The site considered here, on the AbiEi family antitoxin domain-containing protein of a type IV toxin-antitoxin system from Desulfobacula sp., poses a problem of mixed chemistry. Nonpolar side chains from helix, strand and loop lie beside asparagine and lysine, so a binder has to cover an oily surface while leaving its polar neighbours with water or a partner.

Target sequence: MLGNEYNKPYNKFVLANLIYGPSYITAQTAMAFWNMIPERVELTISMTMKRKKQFETPVGEFSYLYCPKKAFNIGVQLEDTGGQKSFLIASPEKALCDMTAMQTHISTKREMKEFLELMRLDDSVSKNFDLSLLEEIKTGYRRQRIKLLLNCLKEDYV

Starting minibinder, 65 residues: MDEDKSFSDVAIDFLEAAAAGDREEARRLARILERQNESSGEFFEMLIETVQELLREEGLEPAEI

The predicted pose of the binder on its target:
Amino acid sequence: MLGNEYNKPYNKFVLANLIYGPSYITAQTAMAFWNMIPERVELTISMTMKRKKQFETPVGEFSYLYCPKKAFNIGVQLEDTGGQKSFLIASPEKALCDMTAMQTHISTKREMKEFLELMRLDDSVSKNFDLSLLEEIKTGYRRQRIKLLLNCLKEDYV
Amino acid sequence: MDEDKSFSDVAIDFLEAAAAGDREEARRLARILERQNESSGEFFEMLIETVQELLREEGLEPAEI
Repeated sequence: MLGNEYNKPYNKFVLANLIYGPSYITAQTAMAFWNMIPERVELTISMTMKRKKQFETPVGEFSYLYCPKKAFNIGVQLEDTGGQKSFLIASPEKALCDMTAMQTHISTKREMKEFLELMRLDDSVSKNFDLSLLEEIKTGYRRQRIKLLLNCLKEDYV
Repeated sequence: MDEDKSFSDVAIDFLEAAAAGDREEARRLARILERQNESSGEFFEMLIETVQELLREEGLEPAEI
């Protein structure tokens, strides 16, 4: 009963996992789910190790973006819908990393800081990030932009 | 032919047929999905049930399978 009080889109996320799998909910979609950002996100964004895809459907738009194999399983968790169904979703740390990986225009520390400020991350969530998990994600992604993200996040912890 | 389409493309066609209340087309596409599914029959049943539940949540009357 109490698990449904915020009208979460559980069936839509289950469907996203089923249409084009293996995949997990991530980026702005997961960040909104975790209350990390103030915006409501209507697009259902997932990561896949397969070719990126986008589907328009009567129940919404589903977008699938590429995640490197070595990063794919890191920071992904199973959420129970309460109706005997579950869906895979990025943890808060992984959702931010995945979203940041999509920002191909960010290459400097200044640009990263501007990006993080514009996102308006909830401080209570970002201050509680698991740094060990973030390091694991960085290693799996092997992308300079993720290393830059972590450096910026670590400064805010201090 | 629908059998030449990917699982995902057939799943979207199924969702559209179910949303339109087209029982015959939805059932036809569901059988194609069942054949294309490399997972257990539980995966197939979960897909069908989830589509129907989601459509009802959106205020639509899905085709019965």

The binder's first helix lies against target Ile19, Phe55, Thr57 and Pro58, and its third against target Asn11, Lys12, Val14, Leu15, Leu18, Val59 and Lys85. All structures and binding effects are computed estimates that await experimental confirmation. Each candidate is compared with the parent sequence, meaning the best design so far, and mutations always refer to the binder.

## Candidate 1

Glu53 to Asn, Glu57 to Gln and Glu58 to Asp alter, respectively, a salt bridge to target Lys85, a hydrogen bond to target Asn11 and a contact with target Val59. Together they are likely to be highly detrimental to binding. No reliable complex is predicted; the lost salt bridge may contribute, but the effects cannot be separated.

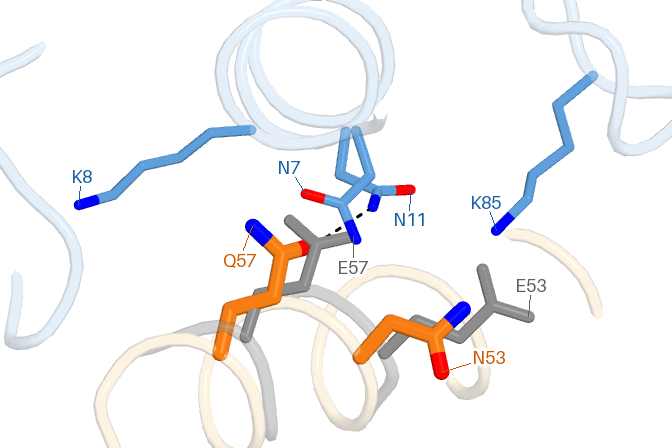
Glu57 to Gln and Glu53 to Asn, with old side chains in gray, new ones in orange, and target Asn7, Lys8, Asn11 and Lys85 in blue. In every panel, a dashed line is a polar contact in that particular model; only those that persist from model to model count as bonds in the text.

## Candidate 2

Asp9 to Tyr replaces a first-helix residue that only grazes target Phe55. Calculations indicate that it strongly disfavors complex formation. The binder's placement becomes uncertain, which so slight an original contact does not explain.

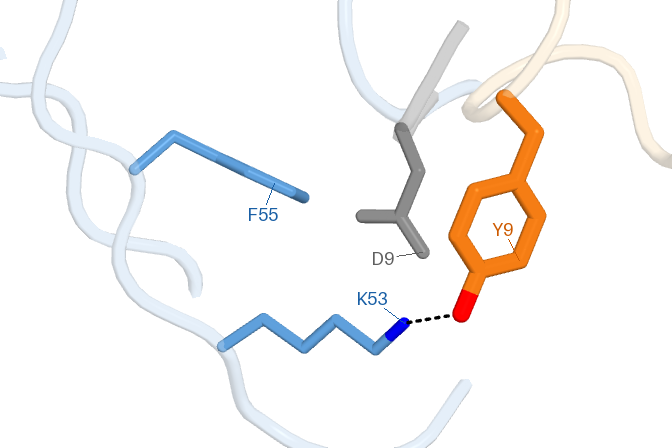
Asp9 to Tyr, with target Lys53 and Phe55.

## Candidate 3

Asp9 to Asn, near target Phe55, accompanies Leu47 to Tyr and Thr50 to Asp in the third helix. Leu47 rests on target Leu18, and Thr50 on target Asn11, Val14 and Leu15. The model expects binding to fall sharply.

Tyr47 spreads over target Val14, Leu15, Leu18 and Lys85. Asp50 leaves the nonpolar residues and pairs with target Lys85, while binder Glu53 loses that salt bridge. A carboxylate and a large ring may together disturb the fit of this helix, despite the added contacts.

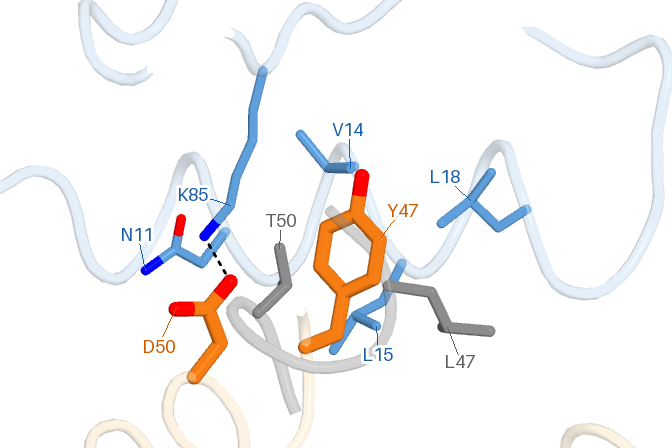
Thr50 to Asp and Leu47 to Tyr, with the old binder laid onto the new pose beside target Asn11, Val14, Leu15, Leu18 and Lys85.

## Candidate 4

Glu58 to Leu removes a charge from a third-helix residue lying against target Val59. Relative to the parent sequence, it is likely neutral for binding. Leucine keeps the contact, suggesting that extra hydrophobicity earns little here, and it is not carried forward.

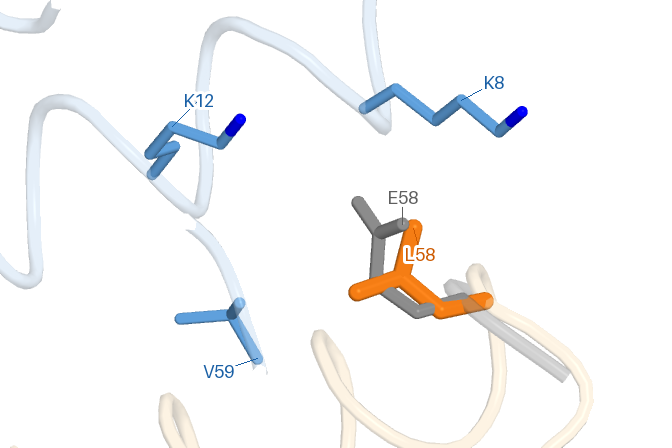
Glu58 to Leu, with target Lys8, Lys12 and Val59.

## Candidate 5

Phe43 to Leu, Leu54 to Phe and Glu58 to Asp span the third helix. Phe43 meets target Leu18, Leu54 sits among target Asn11, Lys12, Leu15 and Val59, and Glu58 touches the same valine. The variant is predicted to be strongly affinity-lowering. No dependable bound arrangement emerges; a rigid ring may fit poorly at position 54, although the smaller residue at 43 could also matter.

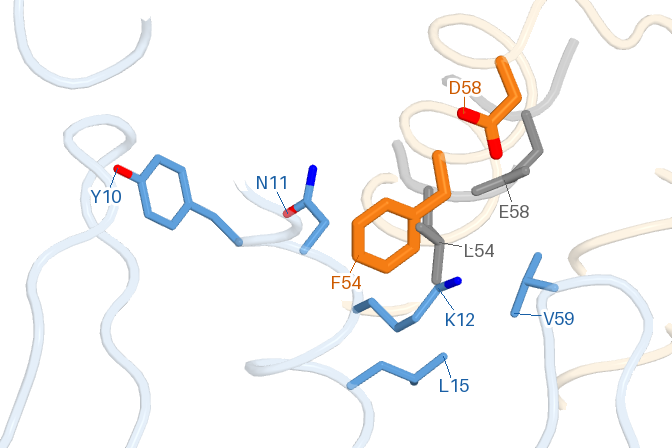
Leu54 to Phe and Glu58 to Asp, laid onto the earlier pose beside target Asn11, Lys12, Leu15 and Val59.

## Candidate 6

Phe7 to Tyr, Phe43 to Ala and Glu57 to Leu come together. Phe7 skims target Leu18 and Ile19, Phe43 covers target Leu18, and Glu57 hydrogen-bonds to target Asn11. Relative to the parent sequence, predicted binding deteriorates.

Tyr7 remains peripheral, Ala43 scarcely reaches target Leu18, and Leu57 trades the hydrogen bond for contact with target Lys8. Binder Glu58 leaves target Val59 to pair with that lysine, and binder Thr50 gains a hydrogen bond to target Lys85. These gains apparently fail to offset the losses.

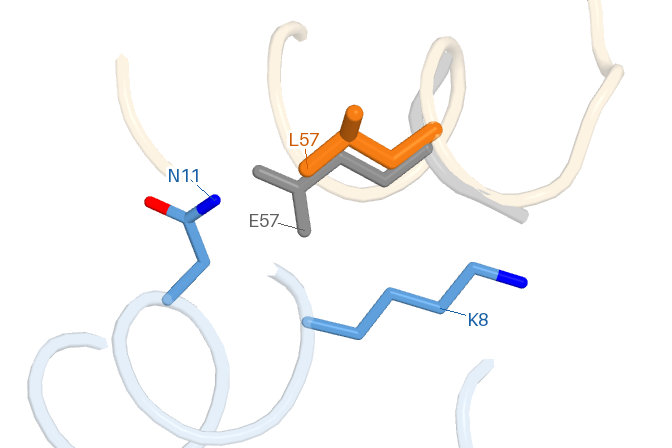
Glu57 to Leu, with target Lys8 and Asn11.

## Candidate 7

Ile12 to His changes a first-helix residue nestled against target Ile19, Phe55 and Thr57. Calculations indicate that it greatly disfavors complex formation. The binder cannot be placed with confidence, plausibly because a flat, polar imidazole is a poor substitute for a branched hydrocarbon on this largely nonpolar patch.

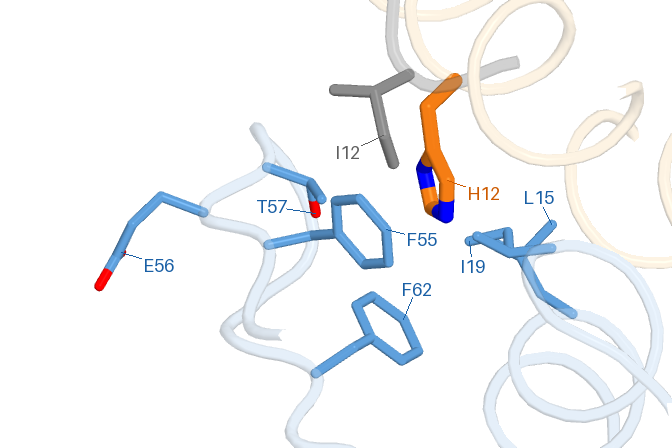
Ile12 to His, laid onto the earlier pose beside target Ile19, Phe55 and Thr57.

## Candidate 8

Thr50 to Ala trims the side chain that meets target Asn11, Val14 and Leu15. The model expects binding to fall steeply. No reliable pose remains. Both this result and the earlier aspartate combination are consistent with a need for threonine's compact, uncharged, branched shape against the target helix.

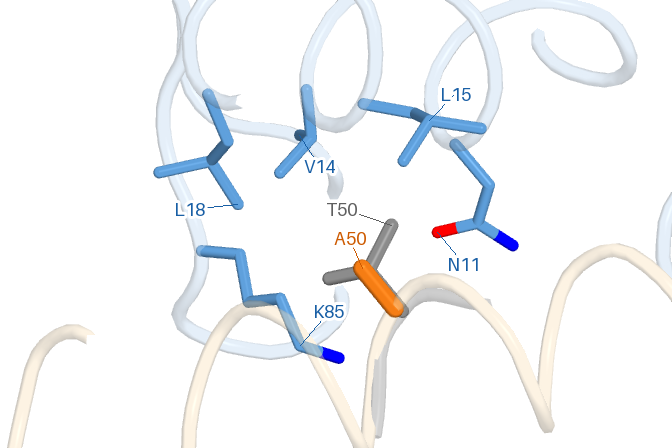
Thr50 to Ala, with target Asn11, Val14, Leu15, Leu18 and Lys85.

## Candidate 9

Glu58 to Ser shortens the residue beside target Val59. The variant is predicted to be affinity-preserving. Serine only brushes the valine, implying that this contact contributes little, and the parent sequence is retained.

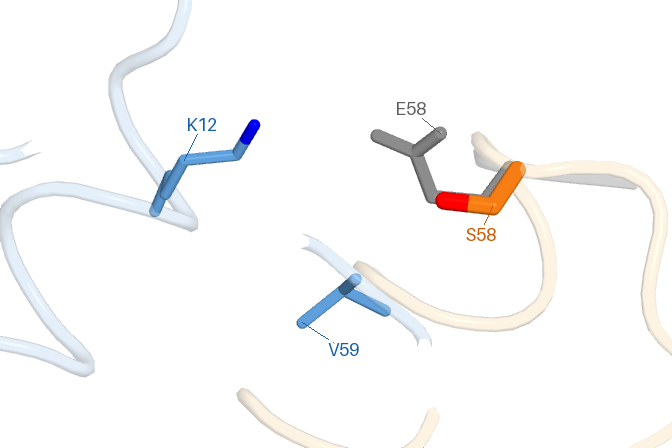
Glu58 to Ser, with target Lys12 and Val59.

## Candidate 10

Glu58 to Asp, now alone, keeps the charge beside target Val59 on a shorter side chain. Predicted binding persists essentially unchanged, and the mutation is not adopted. Aspartate makes glancing contact with target Pro58 and Val59. Its neutrality suggests that the losses in candidates 1 and 5 arise from their other mutations.

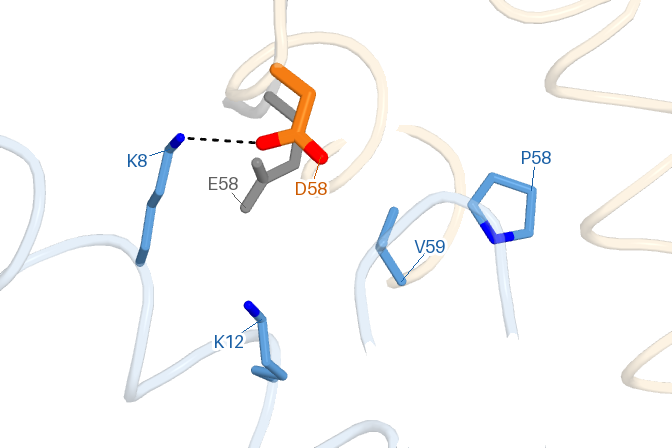
Glu58 to Asp, with target Lys8, Lys12, Pro58 and Val59.

## Candidate 11

Asp9 to Arg, Val51 to Lys and Leu54 to Lys all add positive charge. Asp9 and Val51 lightly touch target Phe55 and Leu15, respectively, while Leu54 contacts target Asn11, Lys12, Leu15 and Val59. The combination is likely to be very detrimental to binding. No convincing complex forms in the model, perhaps because the lysines would have to shed water against nonpolar surface.

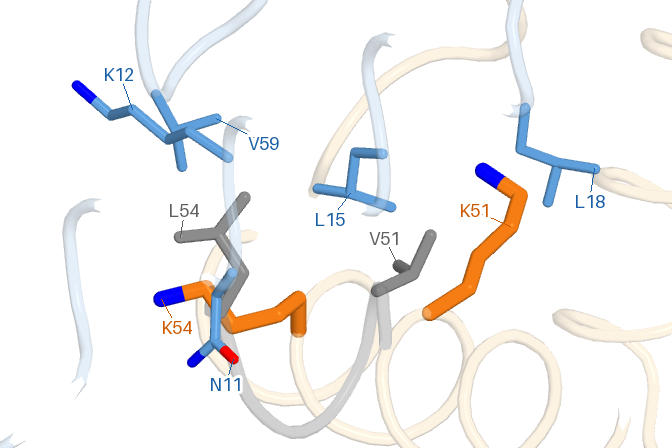
Leu54 to Lys and Val51 to Lys, with target Asn11, Lys12, Leu15, Leu18 and Val59.

## Candidate 12

Phe7 to Leu, Glu53 to Asp and Glu57 to Met affect, in turn, faint contacts with target Leu18 and Ile19, the salt bridge to target Lys85 and the hydrogen bond to target Asn11. Calculations indicate that the set strongly disfavors complex formation. The new contacts are uncertain. Aspartate's shorter reach and methionine's poor hydrogen bonding are possible causes, neither tested alone.

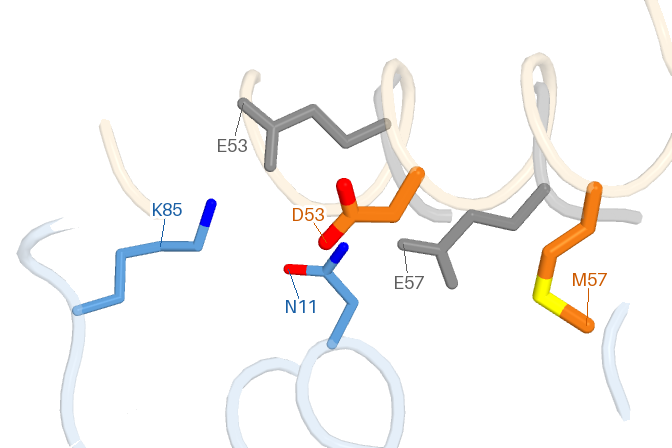
Glu57 to Met and Glu53 to Asp, laid onto the earlier pose beside target Asn11 and Lys85.

## Candidate 13

Leu54 to Arg changes only the residue lodged among target Asn11, Lys12, Leu15 and Val59. The model expects a large fall in binding. It finds no trustworthy pose, as with the combinations containing phenylalanine or lysine here. The position probably needs both leucine's size and its nonpolar character.

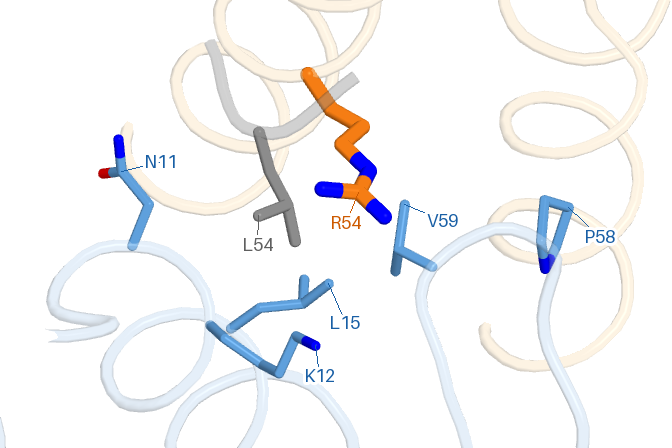
Leu54 to Arg, laid onto the earlier pose beside target Asn11, Lys12, Leu15 and Val59.

## Candidate 14

Asn37 to Lys alters a loop residue with no persistent target contact. The variant is predicted to be affinity-enhancing and becomes the parent sequence. Lys37 also lacks a stable partner on the target, so contacts do not explain the gain; an effect on loop conformation or overall charge is possible.

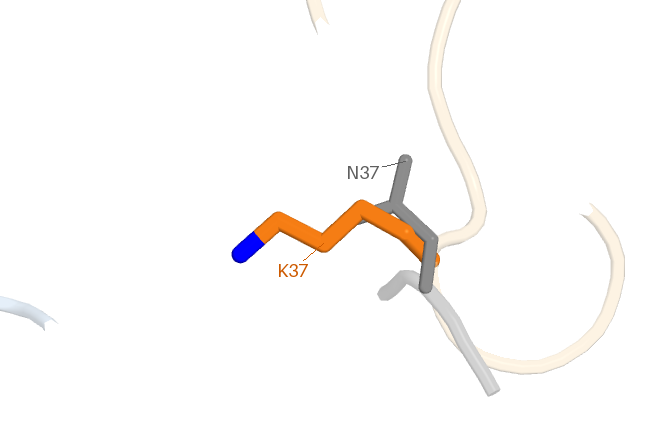
Asn37 to Lys, with no target residue close enough to be drawn.

## Candidate 15

Ile12 to Leu and Leu15 to Val in the first helix accompany Glu49 to Leu in the third. Ile12 contacts target Ile19, Phe55 and Thr57, binder Leu15 contacts target Thr57 and Pro58, and Glu49 has no lasting target contact. Relative to the new parent sequence, predicted binding deteriorates severely. The bound geometry is unresolved. The first helix may depend on exact side-chain shape as well as hydrophobicity, though position 49 cannot be excluded.

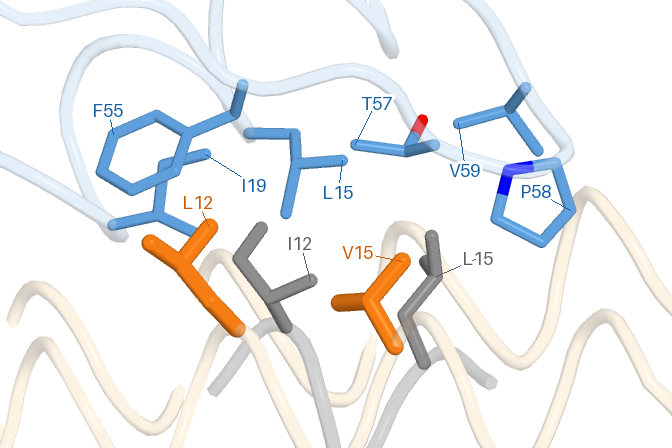
Leu15 to Val and Ile12 to Leu, laid onto the earlier pose beside target Ile19, Phe55, Thr57 and Pro58.

## Candidate 16

Glu16 to Lys reverses the charge of a first-helix residue resting on target Pro58. It is likely beneficial for binding and joins Lys37 in the parent sequence. Lysine retains the proline contact. A positive charge may better suit nearby target Glu56, although no salt bridge is modelled.

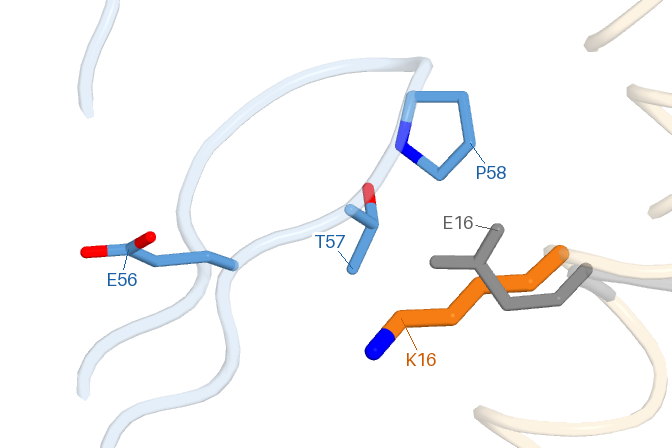
Glu16 to Lys, with target Glu56, Thr57 and Pro58.

## Candidate 17

Gln36 to Arg, Phe43 to Tyr and Glu58 to Asn are combined. Loop residue Gln36 makes no sustained target contact, Phe43 lies on target Leu18, and Glu58 now only grazes target Val59. Calculations indicate that the set favors complex formation, and all three mutations are carried forward.

Tyr43 preserves the packing against target Leu18 and adds a hydrogen bond to its backbone. Asn58 settles against target Val59, while Arg36 remains without a steady target partner. The added hydroxyl is a plausible source of the gain, but no candidate isolates it.

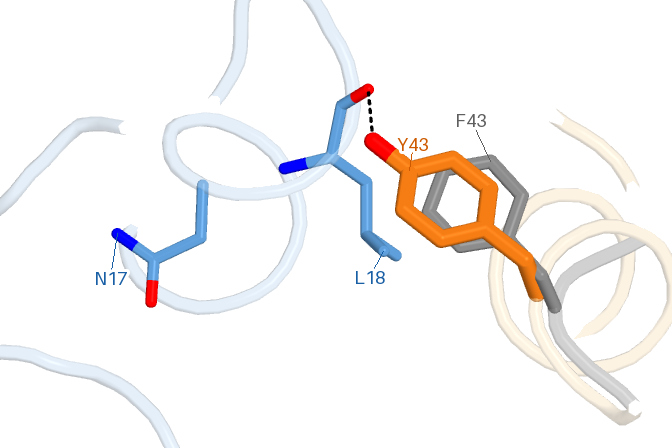
Phe43 to Tyr, with target Asn17 and Leu18.

## Candidate 18

Ile12 to Tyr enlarges a residue that, in this parent sequence, contacts target Ile19 and Phe55. The model expects binding to fall sharply, so isoleucine stays.

Tyr12 lies against target Phe55 and Thr57 and hydrogen-bonds to the backbone of target Glu56, but loses target Ile19. Binder Ser6 and Asp9 gain a hydrogen bond and a salt bridge, respectively, to target Lys53. As with histidine, a polar ring seems unable to replace isoleucine's fit, even with new polar contacts.

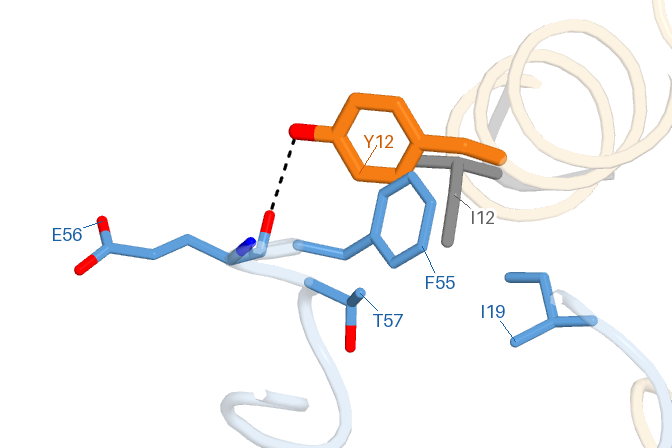
Ile12 to Tyr, with target Ile19, Phe55, Glu56 and Thr57.

## Final design and target preferences

Candidate 17 is the best design overall, with predicted binding far better than that of the starting minibinder. It carries Glu16 to Lys, Gln36 to Arg, Asn37 to Lys, Phe43 to Tyr and Glu58 to Asn, and its interface is modelled with confidence.

Final sequence: MDEDKSFSDVAIDFLKAAAAGDREEARRLARILERRKESSGEYFEMLIETVQELLRENGLEPAEI

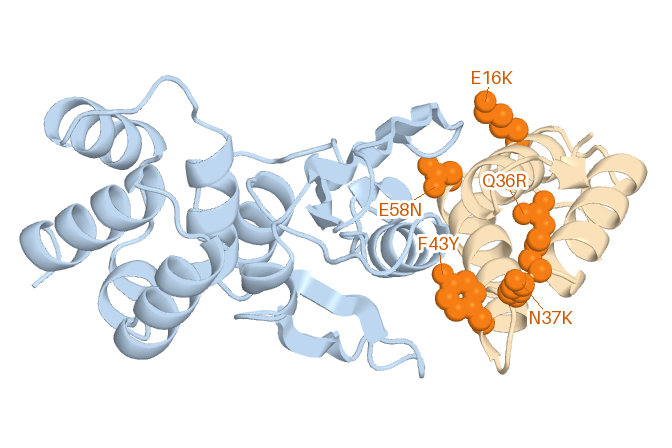
The final complex, with the target in pale blue, the binder in pale orange and side chains that differ from the start as orange spheres.

The predictions favor a closely fitted, uncharged centre. The clearest requirements are binder Ile12 against target Ile19 and Phe55, Thr50 against target Asn11, Val14 and Leu15, and Leu54 against target Leu15 and Val59. Binder Leu15, Ala19, Met46, Leu47 and Val51 complete this nonpolar face.

Around it, the favored design places polar groups where they have partners. Binder Ser8 and Tyr43 bond to the backbone of target Ile19 and Leu18, respectively, Glu53 pairs with target Lys85, and both Glu53 and Glu57 bond to target Asn11, though none of these contributions is tested alone. Lysine is favored at binder positions 16 and 37, and position 58 tolerates varied side chains. The predictions argue against polar rings at 12, shrinking Thr50, positive charge at 54 and tyrosine in place of Asp9, and more generally against trading central packing for additional polar contacts.